The starting design was a 120-residue nanobody directed at the ribosomal silencing factor RsfS of Shigella flexneri, and it sat against a mostly helical face of that protein. All structures and binding effects described here were computed, and none were measured.

Target sequence: MQGKALQDFVIDKIDDLKGQDIIALDVQGKSSITDCMIICTGTSSRHVMSIADHVVQESRAAGLLPLGVEGENSADWIVVDLGDVIVHVMQEESRRLYELEKLWS

Starting nanobody: QVQLVESGGGMVQPGGSLRLSCAASGFTFSSYLMSWVRRAPGKGPEWVSYIVPGGLFTIYADSVKGRFTISRDNAKNTLYLQMNSLKPEDTALYYCARDDYYDDDVFDYWGQGTQVTVSS

Computed backbone of the complex, before any changes:
Amino acid sequence: MQGKALQDFVIDKIDDLKGQDIIALDVQGKSSITDCMIICTGTSSRHVMSIADHVVQESRAAGLLPLGVEGENSADWIVVDLGDVIVHVMQEESRRLYELEKLWS
Amino acid sequence: QVQLVESGGGMVQPGGSLRLSCAASGFTFSSYLMSWVRRAPGKGPEWVSYIVPGGLFTIYADSVKGRFTISRDNAKNTLYLQMNSLKPEDTALYYCARDDYYDDDVFDYWGQGTQVTVSS
């Protein structure tokens, strides 16, 4: 599973746990590490962690082993690296502070 | 109807160990963040630990870190708390709670609790 299918899969899994303000950014030609960034908001540390957990577990169940998970120490911003897609699950304050969608839009 | 039934409490001496279990029914257990909360005599509830639905992350209160281990078996709809190096201050009624993780520290269901008593 890759490309648009992976993107749609990830969005669906974020929606399963009511992740907010989901955007997908095509970063081909702008990033050397991935083709797509998906950014969403969790309403608390526990919500952010639960969304990231769900994306990881459902990706494994679908036969796609994540390449990495970062940010578990603070839980205000977690990154799940799925190769073609990198997922950012963030609390609202961190999302506004780092402005990832503006950097890559 | 949502049910959470705690078990495994008892009396132990300081330095001892207990393993608490929480049997869950009436909901899709594997879809929920689960917590342990305790209430010492004459005190308000104190959050102890939580585990995310798939088990990727576990978080502990500082007072129990390194001594307690939360786990879950989603195939058996069961939450666990392994408590090692128990201290008198761990004496409490321990509750299993289903977490509403949209708001911090909000639990929508919890059980009747299991008593843990640590005394010499």

Residues are numbered sequentially along each chain, not by an antibody scheme, and all mutations were in the binder. Its second recognition loop, CDR2, lay across target Met49, Ser50, Asp53 and Val56, with backbone hydrogen bonds to Asp53. In CDR3, Asp99 formed a salt bridge with target Arg46, while Tyr101 and Tyr102 both rested against target His47.

The first variant combined L33P, V52T and D100I. Leu33 had leaned on target Arg46, Val52 had touched target Met49, Ser50 and Asp53, and Asp100 had no consistent partner. Computed binding went down. Thr52 added a hydrogen bond to target Asp53, but the backbone of binder Leu56 lost its own, and Pro33 no longer reached target Arg46. Proline may have disturbed the neighboring loops, although its effect was not isolated.

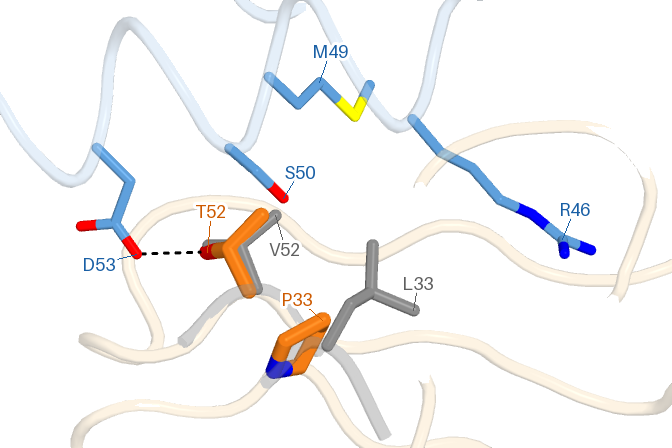
V52T and L33P beside target Arg46, Met49, Ser50 and Asp53, with old side chains gray, new ones orange and target residues blue. These views use one predicted model apiece and draw its polar contacts as dashes; a bond that most other predictions lack is treated as absent in the text.

The next variant carried V52G, L56G and Y102G. Val52 had lain on the target helix, Leu56 against target Asp53 and Val56, and Tyr102 against target Lys18 and His47. The combination was predicted to destabilize the complex severely, and the nanobody could not be placed reliably. Glycine removes the side chain and loosens the backbone, so both lost packing and added flexibility probably contributed.

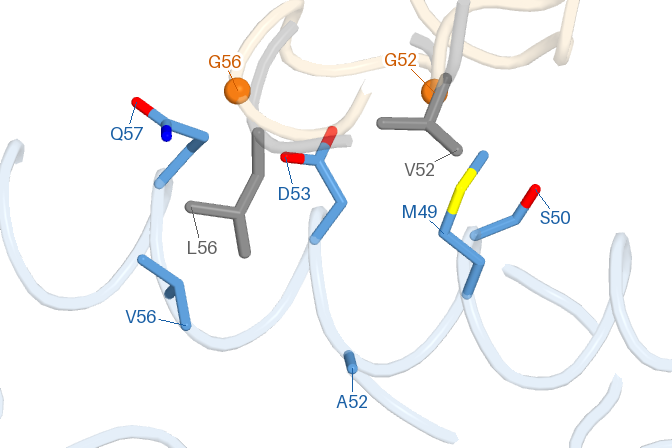
L56G and V52G with target Met49, Ser50, Asp53 and Val56.

D105N and V106G altered two CDR3 residues that had only grazed target Arg46. The pair was computed to be unfavorable. Both replacements remained marginal contacts, and binder Tyr102 lost its backbone hydrogen bond to target Thr43 while other bonds appeared elsewhere. The contacts offered no clear explanation, though removing a negative charge near an arginine may have played a part.

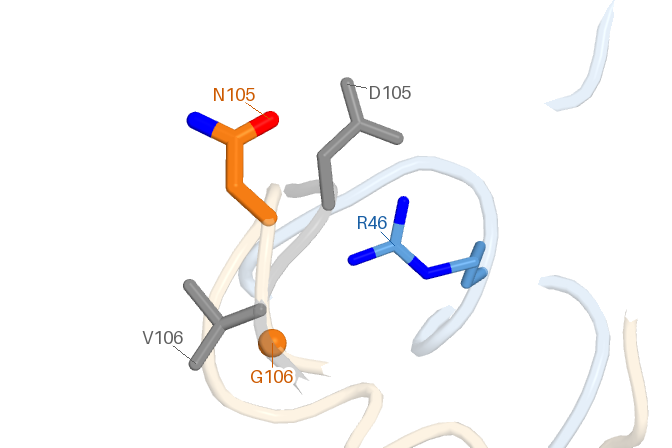
D105N and V106G near target Arg46.

F107Y added a hydroxyl to a CDR3 ring that had made no lasting contact with the target. The modelled interface improved slightly, and this variant became the running best. Tyr107 just reached target Arg46, and the backbone of binder Gly54 gained a hydrogen bond to target Gln57. A polar ring tip plausibly suited the charged neighborhood better than phenylalanine did.

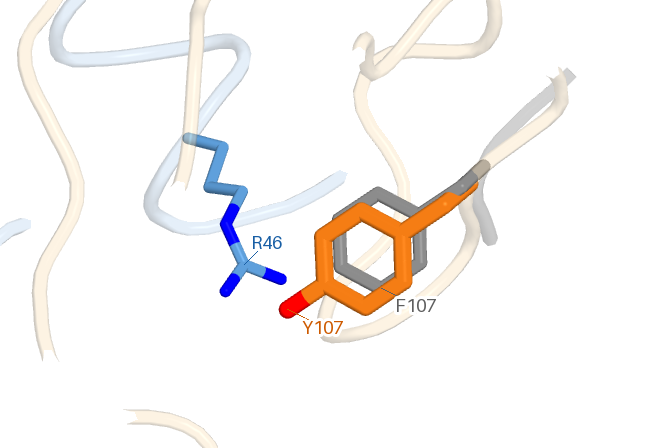
F107Y near target Arg46.

On that background came L33P, V52T and D105N. Leu33 had rested on target Arg46 and Val52 on target Met49 and Asp53, while Asp105 formed a salt bridge with the arginine in the running best. Computed binding fell. Thr52 again hydrogen-bonded to target Asp53, but Pro33 and Asn105 both let go of target Arg46. Loss of packing and charge pairing around that arginine was a likely cause.

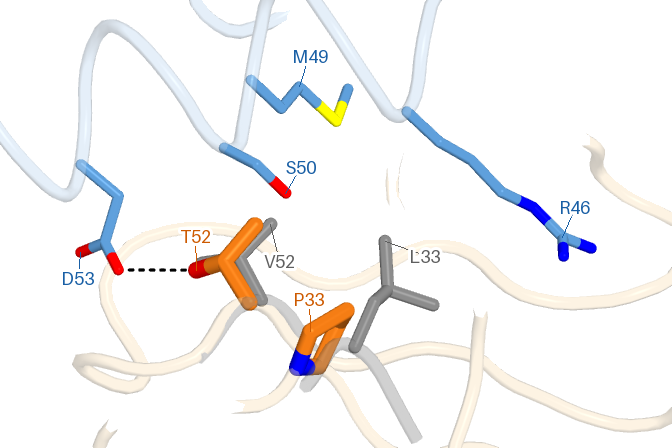
V52T and L33P with target Arg46, Met49, Ser50 and Asp53.

D104T replaced a CDR3 aspartate at the fringe of target Ser44, Ser45 and Arg46. It was computed to be slightly unfavorable. Thr104 nevertheless settled against the arginine and made a backbone hydrogen bond to it. The closer fit may not have repaid the loss of negative charge.

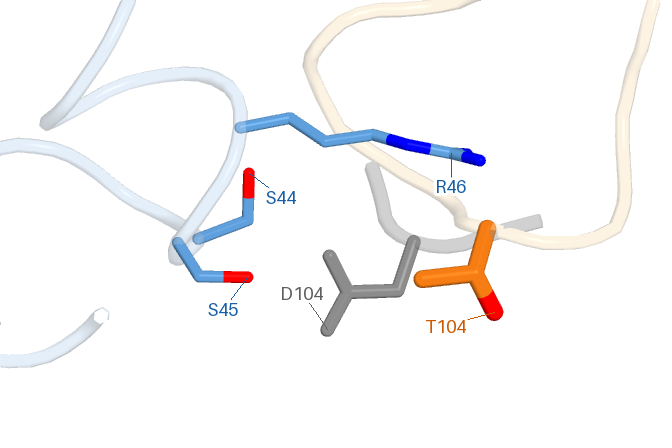
D104T beside target Ser44, Ser45 and Arg46.

Y50E and G55Y both lay in CDR2, where Tyr50 had contacted target Arg46 and Met49 and Gly55 had brushed target Asp53. The modelled interface deteriorated sharply. Glu50 formed a salt bridge with the arginine but gave up the methionine, and Tyr55 made only glancing contacts. An ion pair may have been a poor substitute for aromatic packing, or the bulky Tyr55 may have strained its turn.

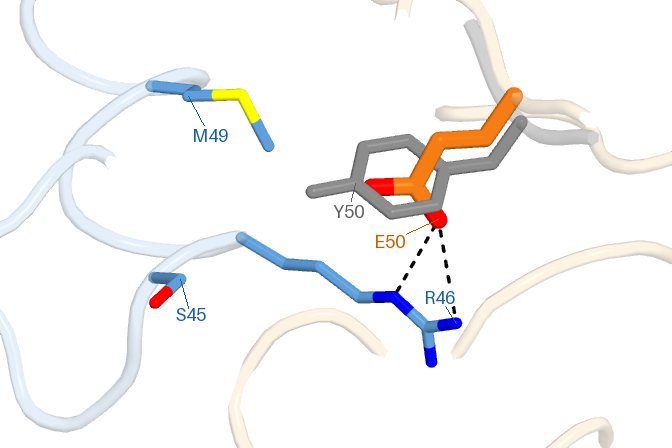
Y50E with target Ser45, Arg46 and Met49.

Another variant paired Y102G with D105E. Tyr102 had lain against target Leu17 and His47, and Asp105 had been paired with target Arg46. Computed binding was essentially unchanged, so the running best stood. Glu105 kept the salt bridge and added packing against the arginine, which also gained a backbone hydrogen bond from Gly102. Either the tyrosine ring was dispensable or these additions offset its loss.

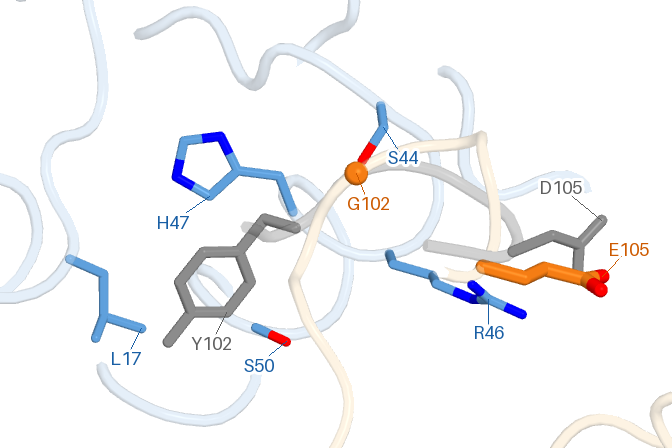
Y102G and D105E with target Leu17, Arg46 and His47.

V52T, Y102S and V106S were then tried together. Val52 had touched target Met49 and Asp53, Tyr102 had touched target Leu17 and His47, and Val106 had skimmed target Arg46. The variant was predicted to stabilize the complex, and all three mutations joined F107Y in the running best. Thr52 hydrogen-bonded to target Asp53, both serines stayed peripheral, and target Arg46 gained hydrogen bonds with binder Tyr107 and the backbone of binder Asp105.

Threonine keeps the branched shape of valine while offering a hydroxyl to a nearby carboxylate, which may have helped, but no single mutation could be credited. The result also suggested that the earlier losses with V52T had come from its companions, which included L33P each time.

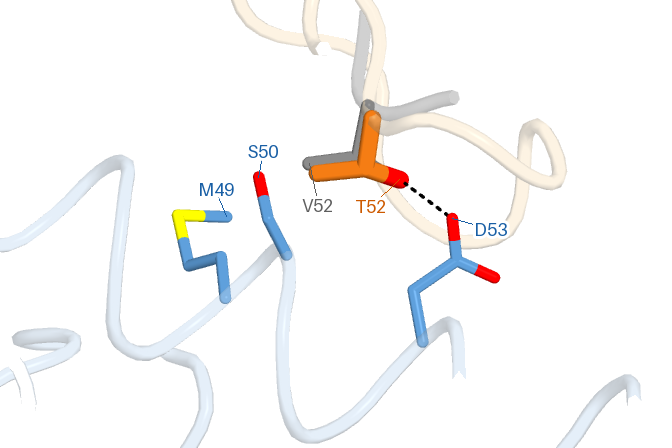
V52T beside target Met49, Ser50 and Asp53.

G55E placed an acid on the CDR2 turn, where Gly55 had made a backbone hydrogen bond to target Asp53. The mutation was computed to be about neutral and was not kept. Glu55 preserved that bond, although binder Thr52 lost its own to the same aspartate. The position probably tolerated glutamate because its contact ran through the backbone.

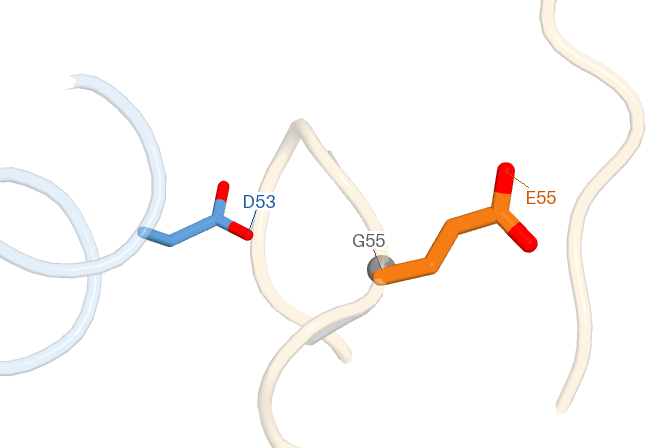
G55E beside target Asp53.

G54E and D103S followed. The Gly54 backbone had bonded to target Asp53 and Gln57, and Asp103 had rested on target Thr43. The modelled interface was neither clearly better nor worse, and the running best remained. Glu54 retained the backbone bonds and added a hydrogen bond to target His54, but it also approached the acidic target residues Asp53 and Glu58. Attraction and repulsion may have roughly cancelled.

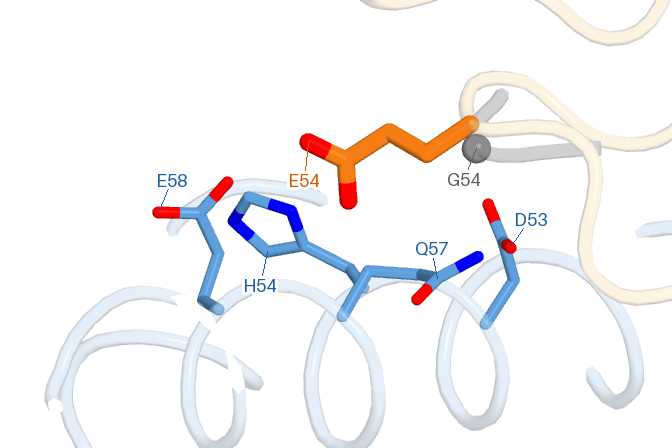
G54E among target Asp53, His54, Gln57 and Glu58.

L56H changed only the leucine that had nestled against target Asp53 and Val56. Computed binding dropped steeply, and no dependable placement of the nanobody emerged. A flat, polar imidazole was probably ill suited to a patch that had accommodated a branched hydrocarbon. Because the mutation stood alone, it directly identified position 56 as sensitive.

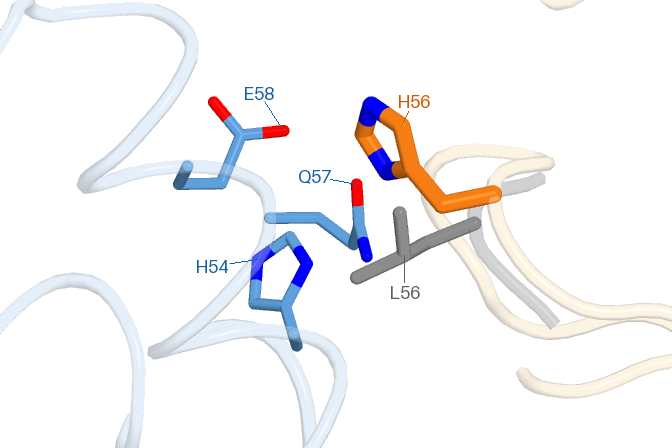
L56H, with the old binder laid onto the new pose, near target His54, Gln57 and Glu58.

P53A was combined with S102Y, a return to the original tyrosine. Pro53 had contacted target Ser50, and Ser102 had lightly touched target Thr43. The pair was computed to be slightly favorable and became the running best. Ala53 made a backbone hydrogen bond to target Asp53, plausibly because alanine has the amide hydrogen that proline lacks, although binder Gly55 lost its corresponding bond. Tyr102 again lay against target Lys18 and His47 and made a backbone hydrogen bond to target Thr43. Either mutation could have supplied the gain.

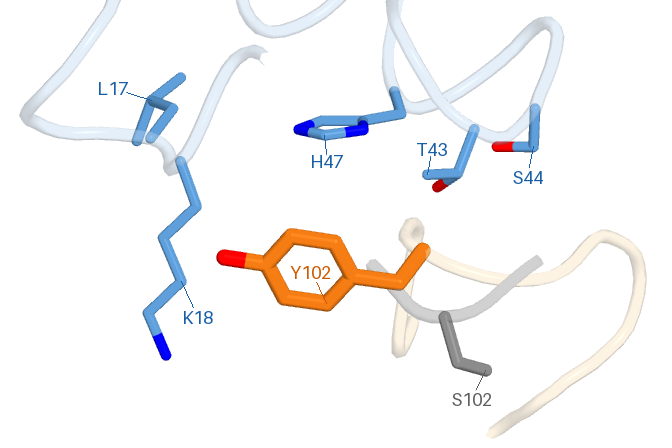
S102Y with target Leu17, Lys18, Thr43, Ser44 and His47.

T52G and L56G removed CDR2 side chains that together had covered target Met49, Asp53 and Val56. This variant was predicted to destabilize the complex greatly, and its binding geometry was left uncertain. Binder Tyr102 was present this time, so the two CDR2 glycines probably sufficed to explain the earlier triple-glycine result as well.

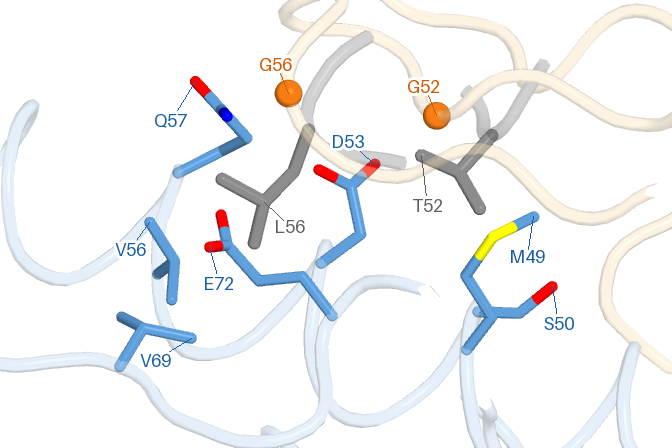
L56G and T52G with target Met49, Asp53, Val56 and Val69.

A further variant carried I59W, Y102K and D103Q. Ile59 had touched target Met49, Tyr102 had lain on target Lys18 and His47, and Asp103 had grazed target Ser44. The modelled interface deteriorated. Trp59 kept the methionine and reached target Asn73, but Lys102 and Gln103 made only faint contacts. Binder Leu33 and Asp99 lost their packing against target Arg46, and binder Leu56 lost its backbone bond to target Asp53. Adding a positive charge and removing a negative one may have been costly beside a basic patch.

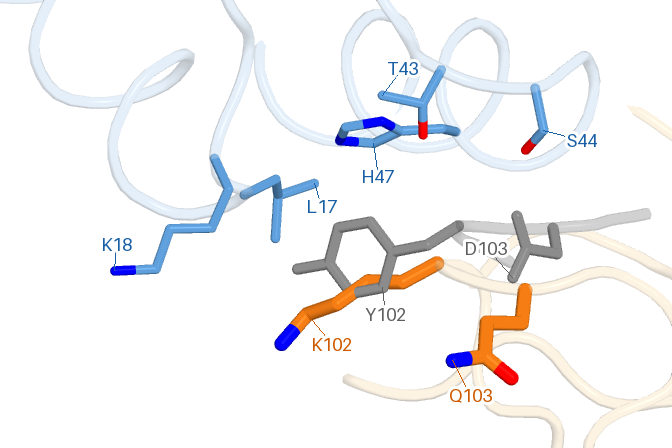
Y102K and D103Q with target Leu17, Lys18, Thr43, Ser44 and His47.

T58S and D105N changed a CDR2 threonine with no regular target partner and an aspartate that had formed a salt bridge with target Arg46. Computed binding stayed about level, and neither mutation was kept. Ser58 remained uninvolved, while Asn105 hydrogen-bonded to the arginine. That bond, absent from the earlier D105N variants, may have compensated for the missing charge.

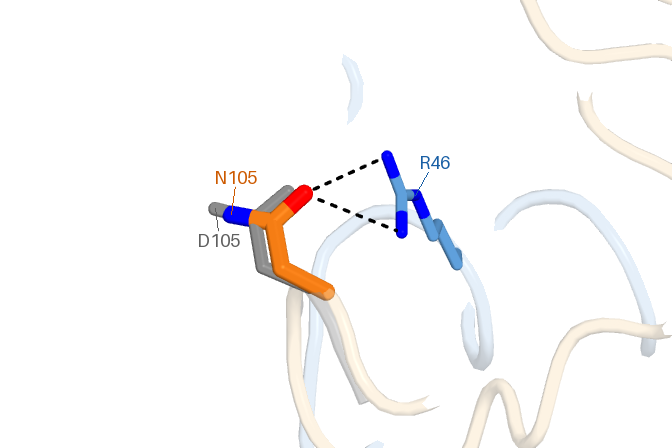
D105N beside target Arg46.

The best design overall therefore carried V52T, P53A, V106S and F107Y, with Tyr102 restored. Its computed binding was far above that of the starting design, although its interface was predicted with only moderate confidence.

Final nanobody: QVQLVESGGGMVQPGGSLRLSCAASGFTFSSYLMSWVRRAPGKGPEWVSYITAGGLFTIYADSVKGRFTISRDNAKNTLYLQMNSLKPEDTALYYCARDDYYDDDSYDYWGQGTQVTVSS

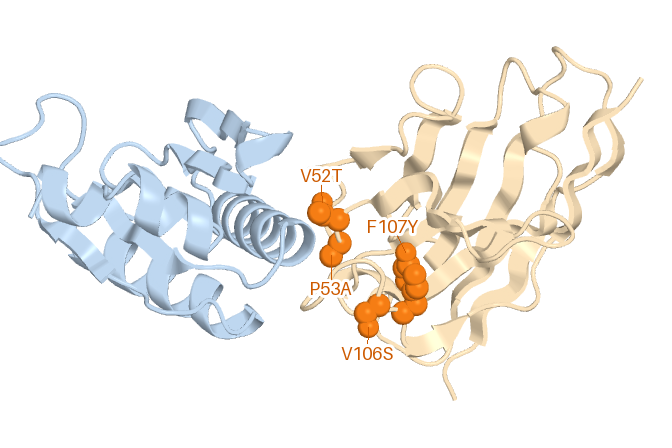
The whole final complex, with the target pale blue, the binder pale orange and side chains that differ from the start shown as orange spheres.

The predictions favored a binder that held two neighboring parts of this target. Around target Met49, Asp53 and Val56, they favored a CDR2 combining nonpolar side chains with hydrogen-bond donors. Binder Leu56 had the clearest support, with Phe57 and Ile59 extending the nonpolar contact. A small hydroxyl-bearing residue at binder position 52 and a free backbone amide at 53 accompanied gains, though neither was tested alone.

Around target Arg46, the predictions favored an enclosure of binder Leu33, Tyr50 and Tyr101, with acidic residues at binder positions 99 and 104, an acid or a hydrogen-bonding amide at 105, and tyrosine at 107. Binder position 102 was more forgiving, accepting tyrosine or a small residue in suitable company. The changes to avoid were histidine at 56 and paired glycines at 52 and 56, along with the combinations that put proline at 33, traded away Tyr50 or brought lysine to 102. An added hydrogen bond or salt bridge did not ensure higher computed binding when existing packing or charge was given up to make it.